The binder covers a largely hydrophobic patch of strands and loops on the target, bordered by a helix that presents several arginines. The target is a Tc1-like transposase DDE domain-containing protein from Alphaproteobacteria, and the design is a 76-residue minibinder.

Target sequence: MVFLDETWVKTNLAPLRGWGPRGQRLDAQTPHGHWRTLTFIAALRHDRVSAPWVVDGPINGAIFRRYVETVLVPELKPGDVVILDNLGSHKGRAARAAIRAAGAHLLFLPPYSPDLNPIEQLFSKLKHFTRAGEPRTVEATWRRVGHVLDRVAPNECANYLTNSGYASV

Starting design: DELEAFKKMSLEEQEEVLEEVAEDYEENGSGSGKKGPYGYLIFSEYLLKLAFFYVLKRHFPENAPLFDKQKAKVRQ

Computed backbone of the complex, before any changes:
Amino acid sequence: MVFLDETWVKTNLAPLRGWGPRGQRLDAQTPHGHWRTLTFIAALRHDRVSAPWVVDGPINGAIFRRYVETVLVPELKPGDVVILDNLGSHKGRAARAAIRAAGAHLLFLPPYSPDLNPIEQLFSKLKHFTRAGEPRTVEATWRRVGHVLDRVAPNECANYLTNSGYASV
Amino acid sequence: DELEAFKKMSLEEQEEVLEEVAEDYEENGSGSGKKGPYGYLIFSEYLLKLAFFYVLKRHFPENAPLFDKQKAKVRQ
Repeated sequence: MVFLDETWVKTNLAPLRGWGPRGQRLDAQTPHGHWRTLTFIAALRHDRVSAPWVVDGPINGAIFRRYVETVLVPELKPGDVVILDNLGSHKGRAARAAIRAAGAHLLFLPPYSPDLNPIEQLFSKLKHFTRAGEPRTVEATWRRVGHVLDRVAPNECANYLTNSGYASV
Repeated sequence: DELEAFKKMSLEEQEEVLEEVAEDYEENGSGSGKKGPYGYLIFSEYLLKLAFFYVLKRHFPENAPLFDKQKAKVRQ
């Protein structure tokens, strides 16, 4: 089972002139950063996070196709079942054909079923620890994401699948 | 019923049906009966969850008790 999804990762990149977060100008002349949204995409297996990729901005069909062809497919083996939702990233029939050409099967999650996608647990961890590092550039955000992913143990991945009802105890 | 008709399909056909229904849900908010190879089947969100676990069971028969337990939860 290979759970594929993307999420937004927000970071406070560059400080802007102006008011502090509370709208006050006191001794908190702290520059306001503006929030930047990055797209993180990855594949969750029972023992690892594979095929991680960060995009500066929103994902679209062309970017998703490039991810599939260049990052995901090299990690796929015949008989793999790629499980994904059909939102946001479904636009590229070529991307789906590339997954199938690698010998993998495609299985679409039921709509409105985030509890059935164990990668959401990974995304919660990723967002929490990436914010804790307070990265201030796109590169620093990418490096922080990589650092968090390197610390995801195989048993954490297995626990995500078990918690969503996909693995035997 | 519609689930019984789905169960008679090949694994490849079942995967295609789930893809087509998911596309309909994004466009229309429901699994409408659009005319396609499998457009005569109308899937509620409930039936889609049952069909999903059925296909998983075909791919991973060693996990059948676990997926049968998940299907029982959906029926509640």

At the start, the binder's helix 3 lies across target Leu107, Pro110 and Tyr166. Helix 2 offers glutamates to target Arg93, Arg96 and Arg100, while helix 4 meets the target's C-terminal loop. All structures and outcomes here are computed, and none has been confirmed by experiment. Each trial is compared with the reference, meaning the best design so far.

In trial 1, introduce E15L+L18A+E19Y+G29A and what you get is a decline in predicted binding. On helix 2, Leu15 still rests against target His105 but cannot keep the glutamate's hydrogen bond. Binder Tyr19 trades salt bridges with the target's arginines for a hydrogen bond to the backbone of target Lys91, although binder Glu16 takes over some of the charge pairing. The lost polar contacts may explain the decline, but no single mutation can be blamed.

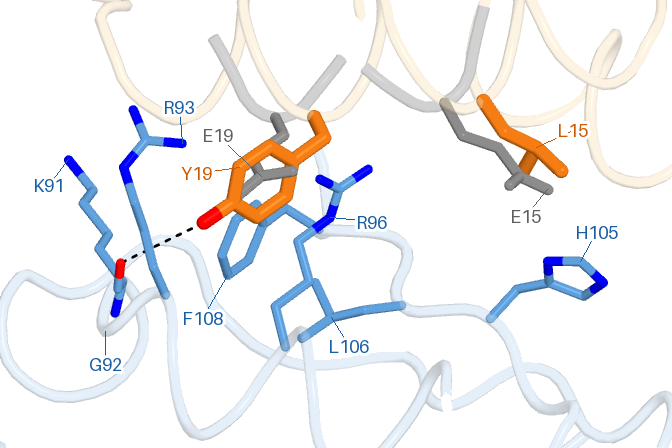
E19Y and E15L near target Lys91, Arg93, Arg96 and His105, with old side chains in gray, new ones in orange and target residues in blue. In every panel, a dashed line is a polar contact in that particular model; the text follows the consensus of the predictions, so the two can differ.

In trial 2, the predicted effect of L56D is that binding gets much weaker. Binder Leu56, on helix 3, sits against target Leu107 and Tyr166, and with aspartate there the binder can no longer be placed reliably. The probable cause is the cost of stripping water from a charged group and burying it in nonpolar surroundings.

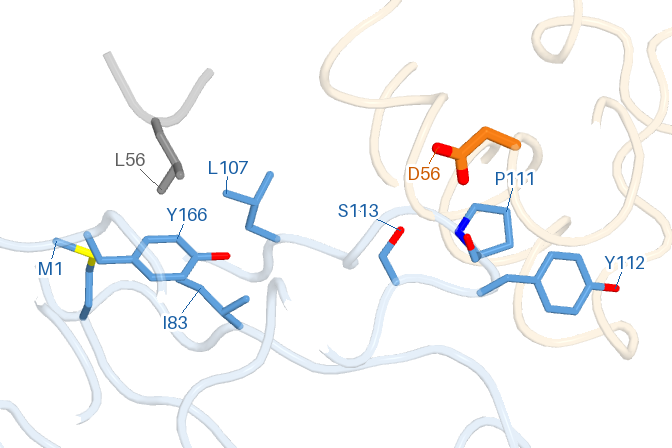
L56D laid onto the reference pose, near target Leu107 and Tyr166.

In trial 3, L18I+Y25R+F52R+N63L is predicted to be strongly unfavorable for binding. In the reference, binder Phe52 nestles among target Ile83, Leu107, Pro110 and Tyr166, and binder Tyr25 covers target Pro111 and Tyr112. Replacing both rings with charged arginines plausibly disrupts this packing. However, the variant has no trustworthy bound arrangement, and the other mutations may contribute.

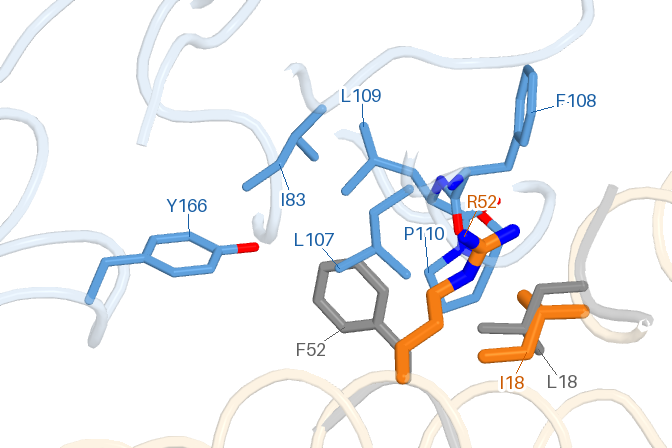
F52R and L18I superimposed on the reference pose, beside target Ile83, Leu107, Phe108 and Tyr166.

Trial 4 introduces L48I, and what you get is no real shift in computed binding. On helix 3, Leu48 touches target Pro111, and isoleucine keeps that contact while also reaching Pro110. Either aliphatic shape seems to suit these prolines, so an added contact need not bring a gain.

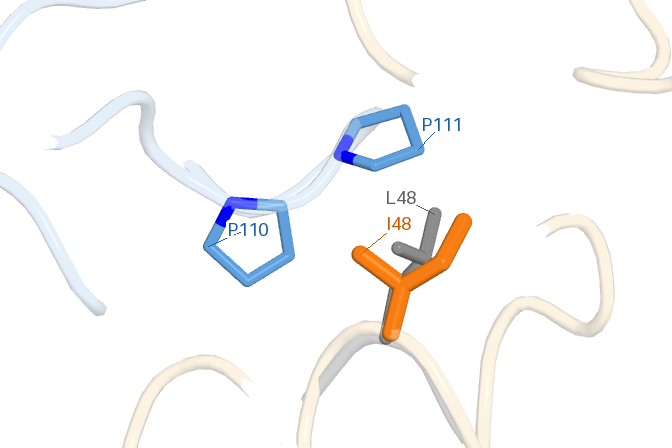
L48I beside target Pro110 and Pro111.

In trial 5, the expected effect of E45R is that binding gets neither stronger nor weaker. Glutamate and arginine both lean on target Tyr112 from helix 3. Tolerance of a full reversal suggests that charge matters little at this position.

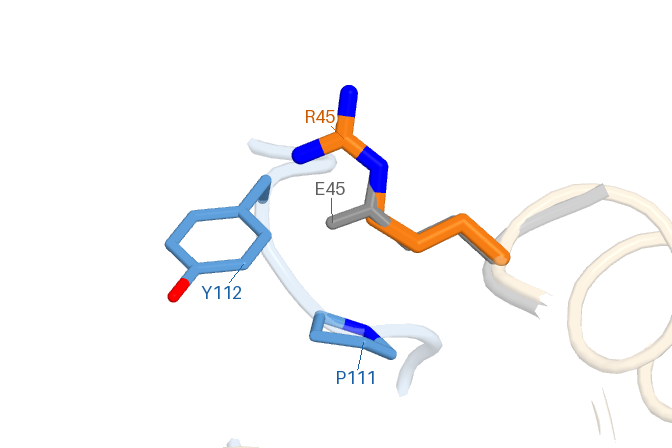
E45R with target Pro111 and Tyr112.

In trial 6, E15D is neutral for modelled binding. The shorter Asp15 lets go of target His105, and the binder shifts. Binder Glu19 loses its salt bridges to target Arg96 and Arg100, while binder Tyr25 finds hydrogen bonds to the backbone of target Phe108 and Leu109. These gains may offset the losses.

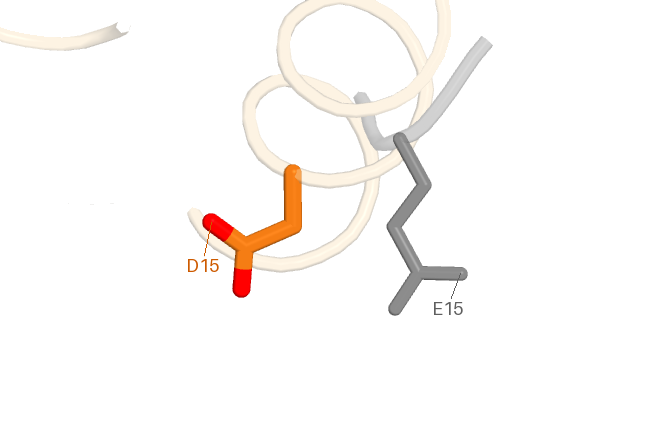
E15D, with the old binder laid onto the new pose and no target residue near enough to draw.

In trial 7, introduce E23L+E26R+L66R+Q70D and predicted binding declines. On helix 2, Leu23 cannot form the glutamate's salt bridges with target Arg93 and Arg96, and Arg26 only grazes target Leu87. On helix 4, Arg66 gives up the leucine's packing on the target's C-terminal loop and makes a hydrogen bond between its backbone and that of target Gly165. The binder also moves, so the cost could come from several places.

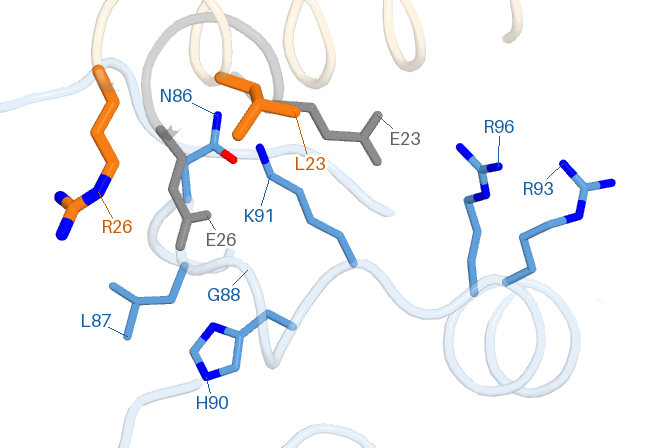
E26R and E23L near target Asn86, Leu87, Arg93 and Arg96.

In trial 8, the computed effect of F52H is that binding stays about the same. Histidine keeps the contact with target Pro110, loses much of the phenylalanine's other packing, and forms a hydrogen bond to target Tyr166. The binder shifts, bringing its Tyr25 against target Leu107 and Phe108. The new contacts may compensate for the smaller ring. The starting design is still the reference.

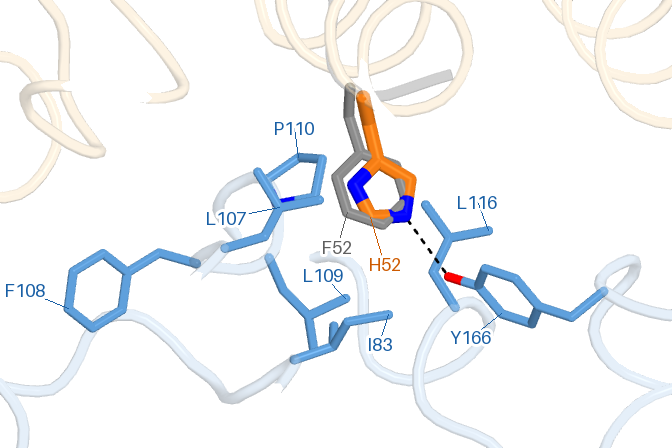
F52H among target Ile83, Leu107, Pro110 and Tyr166.

In trial 9, F52Y is favorable for predicted binding. Tyrosine preserves most of the phenylalanine's packing, reaches target Leu116, and hydrogen-bonds to target Tyr166. Phenylalanine offers broad packing and histidine offers the hydrogen bond, so a reasonable inference is that tyrosine gains by supplying both. F52Y is carried forward in the new reference.

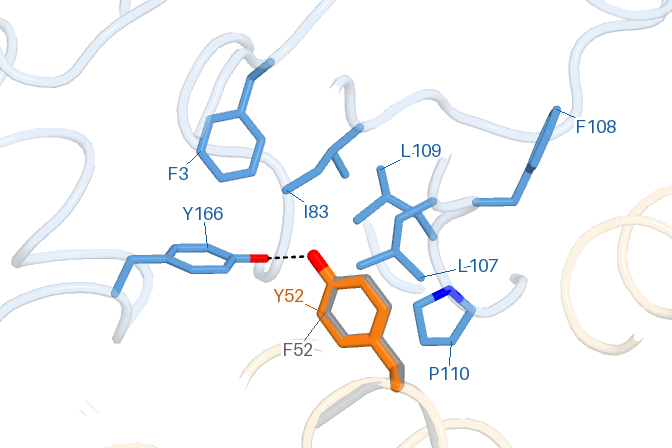
F52Y among target Phe3, Ile83, Leu107, Pro110 and Tyr166.

Trial 10 introduces E15Q, and what you get is a decline in modelled binding. Binder Glu15 packs against target His105 and hydrogen-bonds to it, whereas glutamine only brushes His105 and Leu106. A carboxylate with this reach may be the better partner for the histidine. Aspartate loses the same contact without penalty in trial 6, but there the binder shifts and finds other hydrogen bonds.

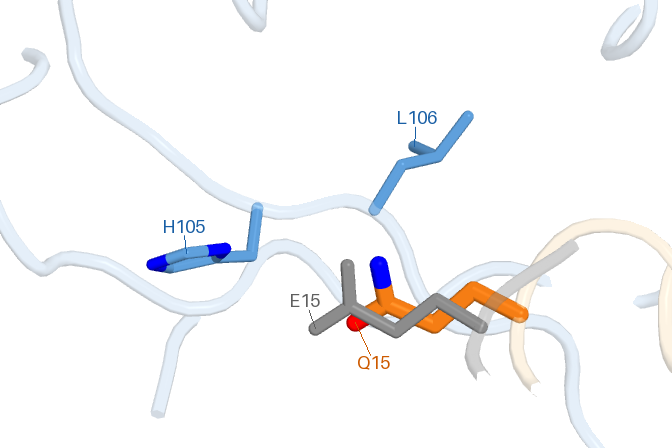
E15Q beside target His105 and Leu106.

In trial 11, the predicted effect of Q70W is that binding gets weaker. In this reference, Gln70 on helix 4 hydrogen-bonds to the backbone of target Gly165. Tryptophan makes no lasting contact with the target, so it appears to sacrifice a polar interaction without finding a surface for its large ring.

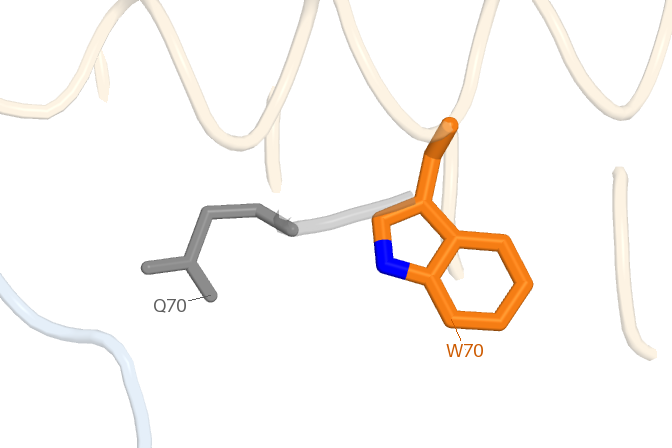
Q70W, with the old binder superimposed on the new pose and no target residue within drawing range.

In trial 12, E45S+Y52F+N63A+F67Y is highly unfavorable for computed binding. Several links to target Tyr166 vanish together: the hydrogen bond and packing from binder Tyr52, the bond from binder Asn63 to its backbone, and the packing from binder Phe67. Binder Ser45 also falls out of contact. Trial 9 suggests that reverting Tyr52 accounts for part of the loss, but the remainder cannot be apportioned.

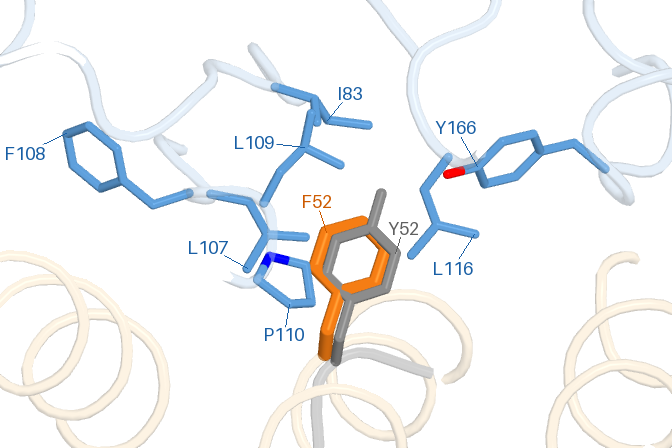
Y52F among target Ile83, Leu107, Leu116 and Tyr166.

In trial 13, introduce L47E and what you get is an improvement in predicted binding. Neither leucine nor glutamate at this helix 3 position touches the target consistently, so the contacts do not explain the result. L47E joins F52Y in the reference.

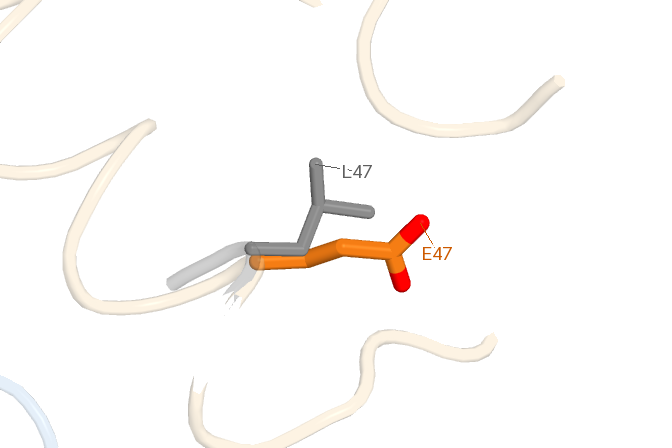
L47E, with no target residue close enough to show.

In trial 14, the expected effect of A5K+K7M+N63K+K71M is that binding gets stronger. Binder Lys63, in the loop before helix 4, keeps the hydrogen bond to the backbone of target Tyr166 and adds packing against target Met1. Binder positions 5, 7 and 71 have no stable contact before or after. Elsewhere, binder Gln70 regains a bond to target Gly165 that had lapsed, and binder Phe67 leaves target Tyr166. Lysine's long aliphatic stem may help, but no variant isolates it. All four mutations enter the reference.

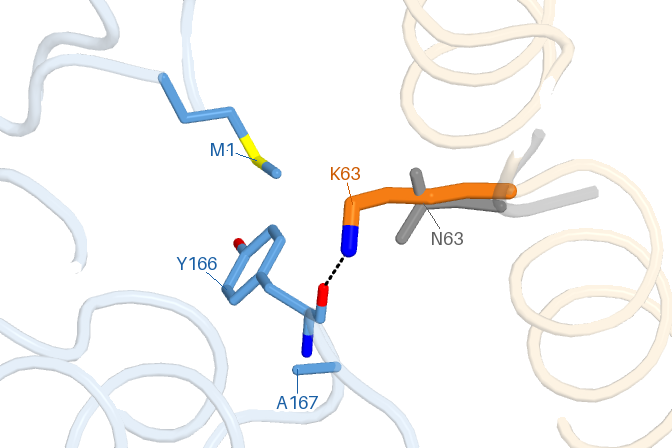
N63K beside target Met1, Tyr166 and Ala167.

In trial 15, E16K is neutral for predicted binding. Glu16 on helix 2 has no regular partner on the target, and lysine only skims target Arg100. The position is probably too peripheral for its charge to count for much, and the reference keeps glutamate.

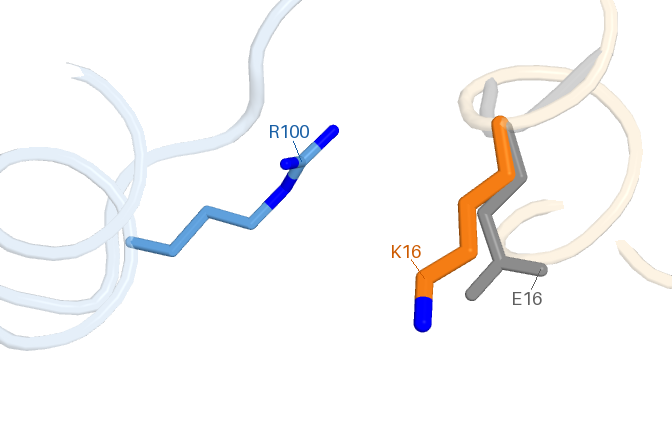
E16K near target Arg100.

Trial 16 introduces Y25F, and computed binding declines. Binder Tyr25, on helix 2, lies against target Pro111, and phenylalanine keeps that contact while adding Tyr112. The hydroxyl that is removed has no evident hydrogen bond to the target in this reference, so the contacts leave the decline unexplained.

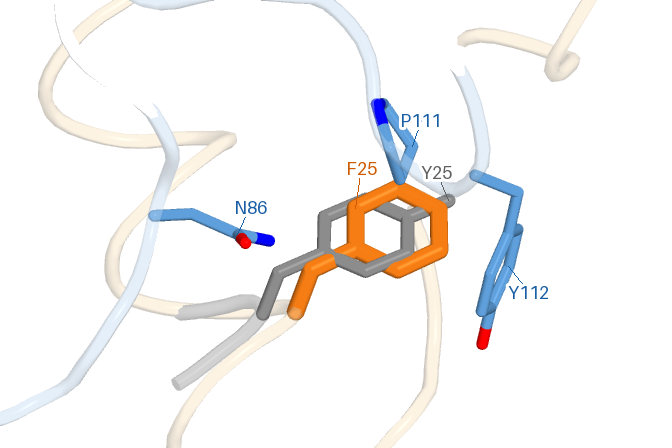
Y25F with target Asn86, Pro111 and Tyr112.

In trial 17, the modelled effect of F60L is that binding gets weaker. Binder Phe60, in the loop after helix 3, spans target Met1 and Val81, while leucine reaches only Met1. The smaller side chain probably covers this nonpolar patch less well. Salt bridges change too: binder Glu23 loses target Arg93, and binder Glu26 gains target Lys91.

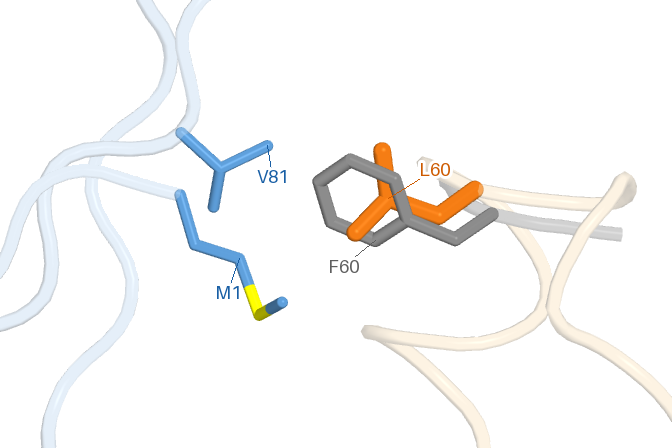
F60L beside target Met1 and Val81.

The best design overall comes from trial 14 and carries A5K+K7M+L47E+F52Y+N63K+K71M. Its predicted binding is far better than that of the starting design, and its interface is modelled with confidence.

Final design: DELEKFMKMSLEEQEEVLEEVAEDYEENGSGSGKKGPYGYLIFSEYELKLAYFYVLKRHFPEKAPLFDKQMAKVRQ

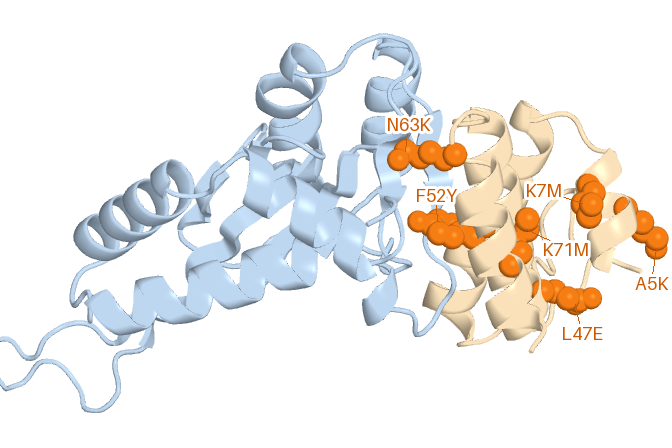
The whole final complex, with the target in pale blue, the binder in pale orange and the side chains that differ from the start as orange spheres.

Against this target, the predictions favor a hydrophobic face on helix 3 with one well-placed polar group. Binder position 52 does best with tyrosine, which packs among target Ile83, Leu107, Pro110 and Leu116 while hydrogen-bonding to Tyr166. Nearby on the binder, position 56 suits leucine, position 48 accepts leucine or isoleucine, and position 60 prefers phenylalanine to leucine.

Around that core, the favored design has glutamate at position 15 for target His105, and at positions 19 and 23 for the target's arginines, although the latter pair is mutated only alongside other changes. Binder Lys63 and Gln70 supply hydrogen bonds to the backbone of the target's C-terminal loop. Binder Tyr25 and Glu47 are preferred for reasons the contacts do not reveal, while positions 16 and 45 tolerate either charge. The predictions argue against burying a charge in the core, most clearly at binder position 56, and against glutamine at 15, phenylalanine at 25 or tryptophan at 70.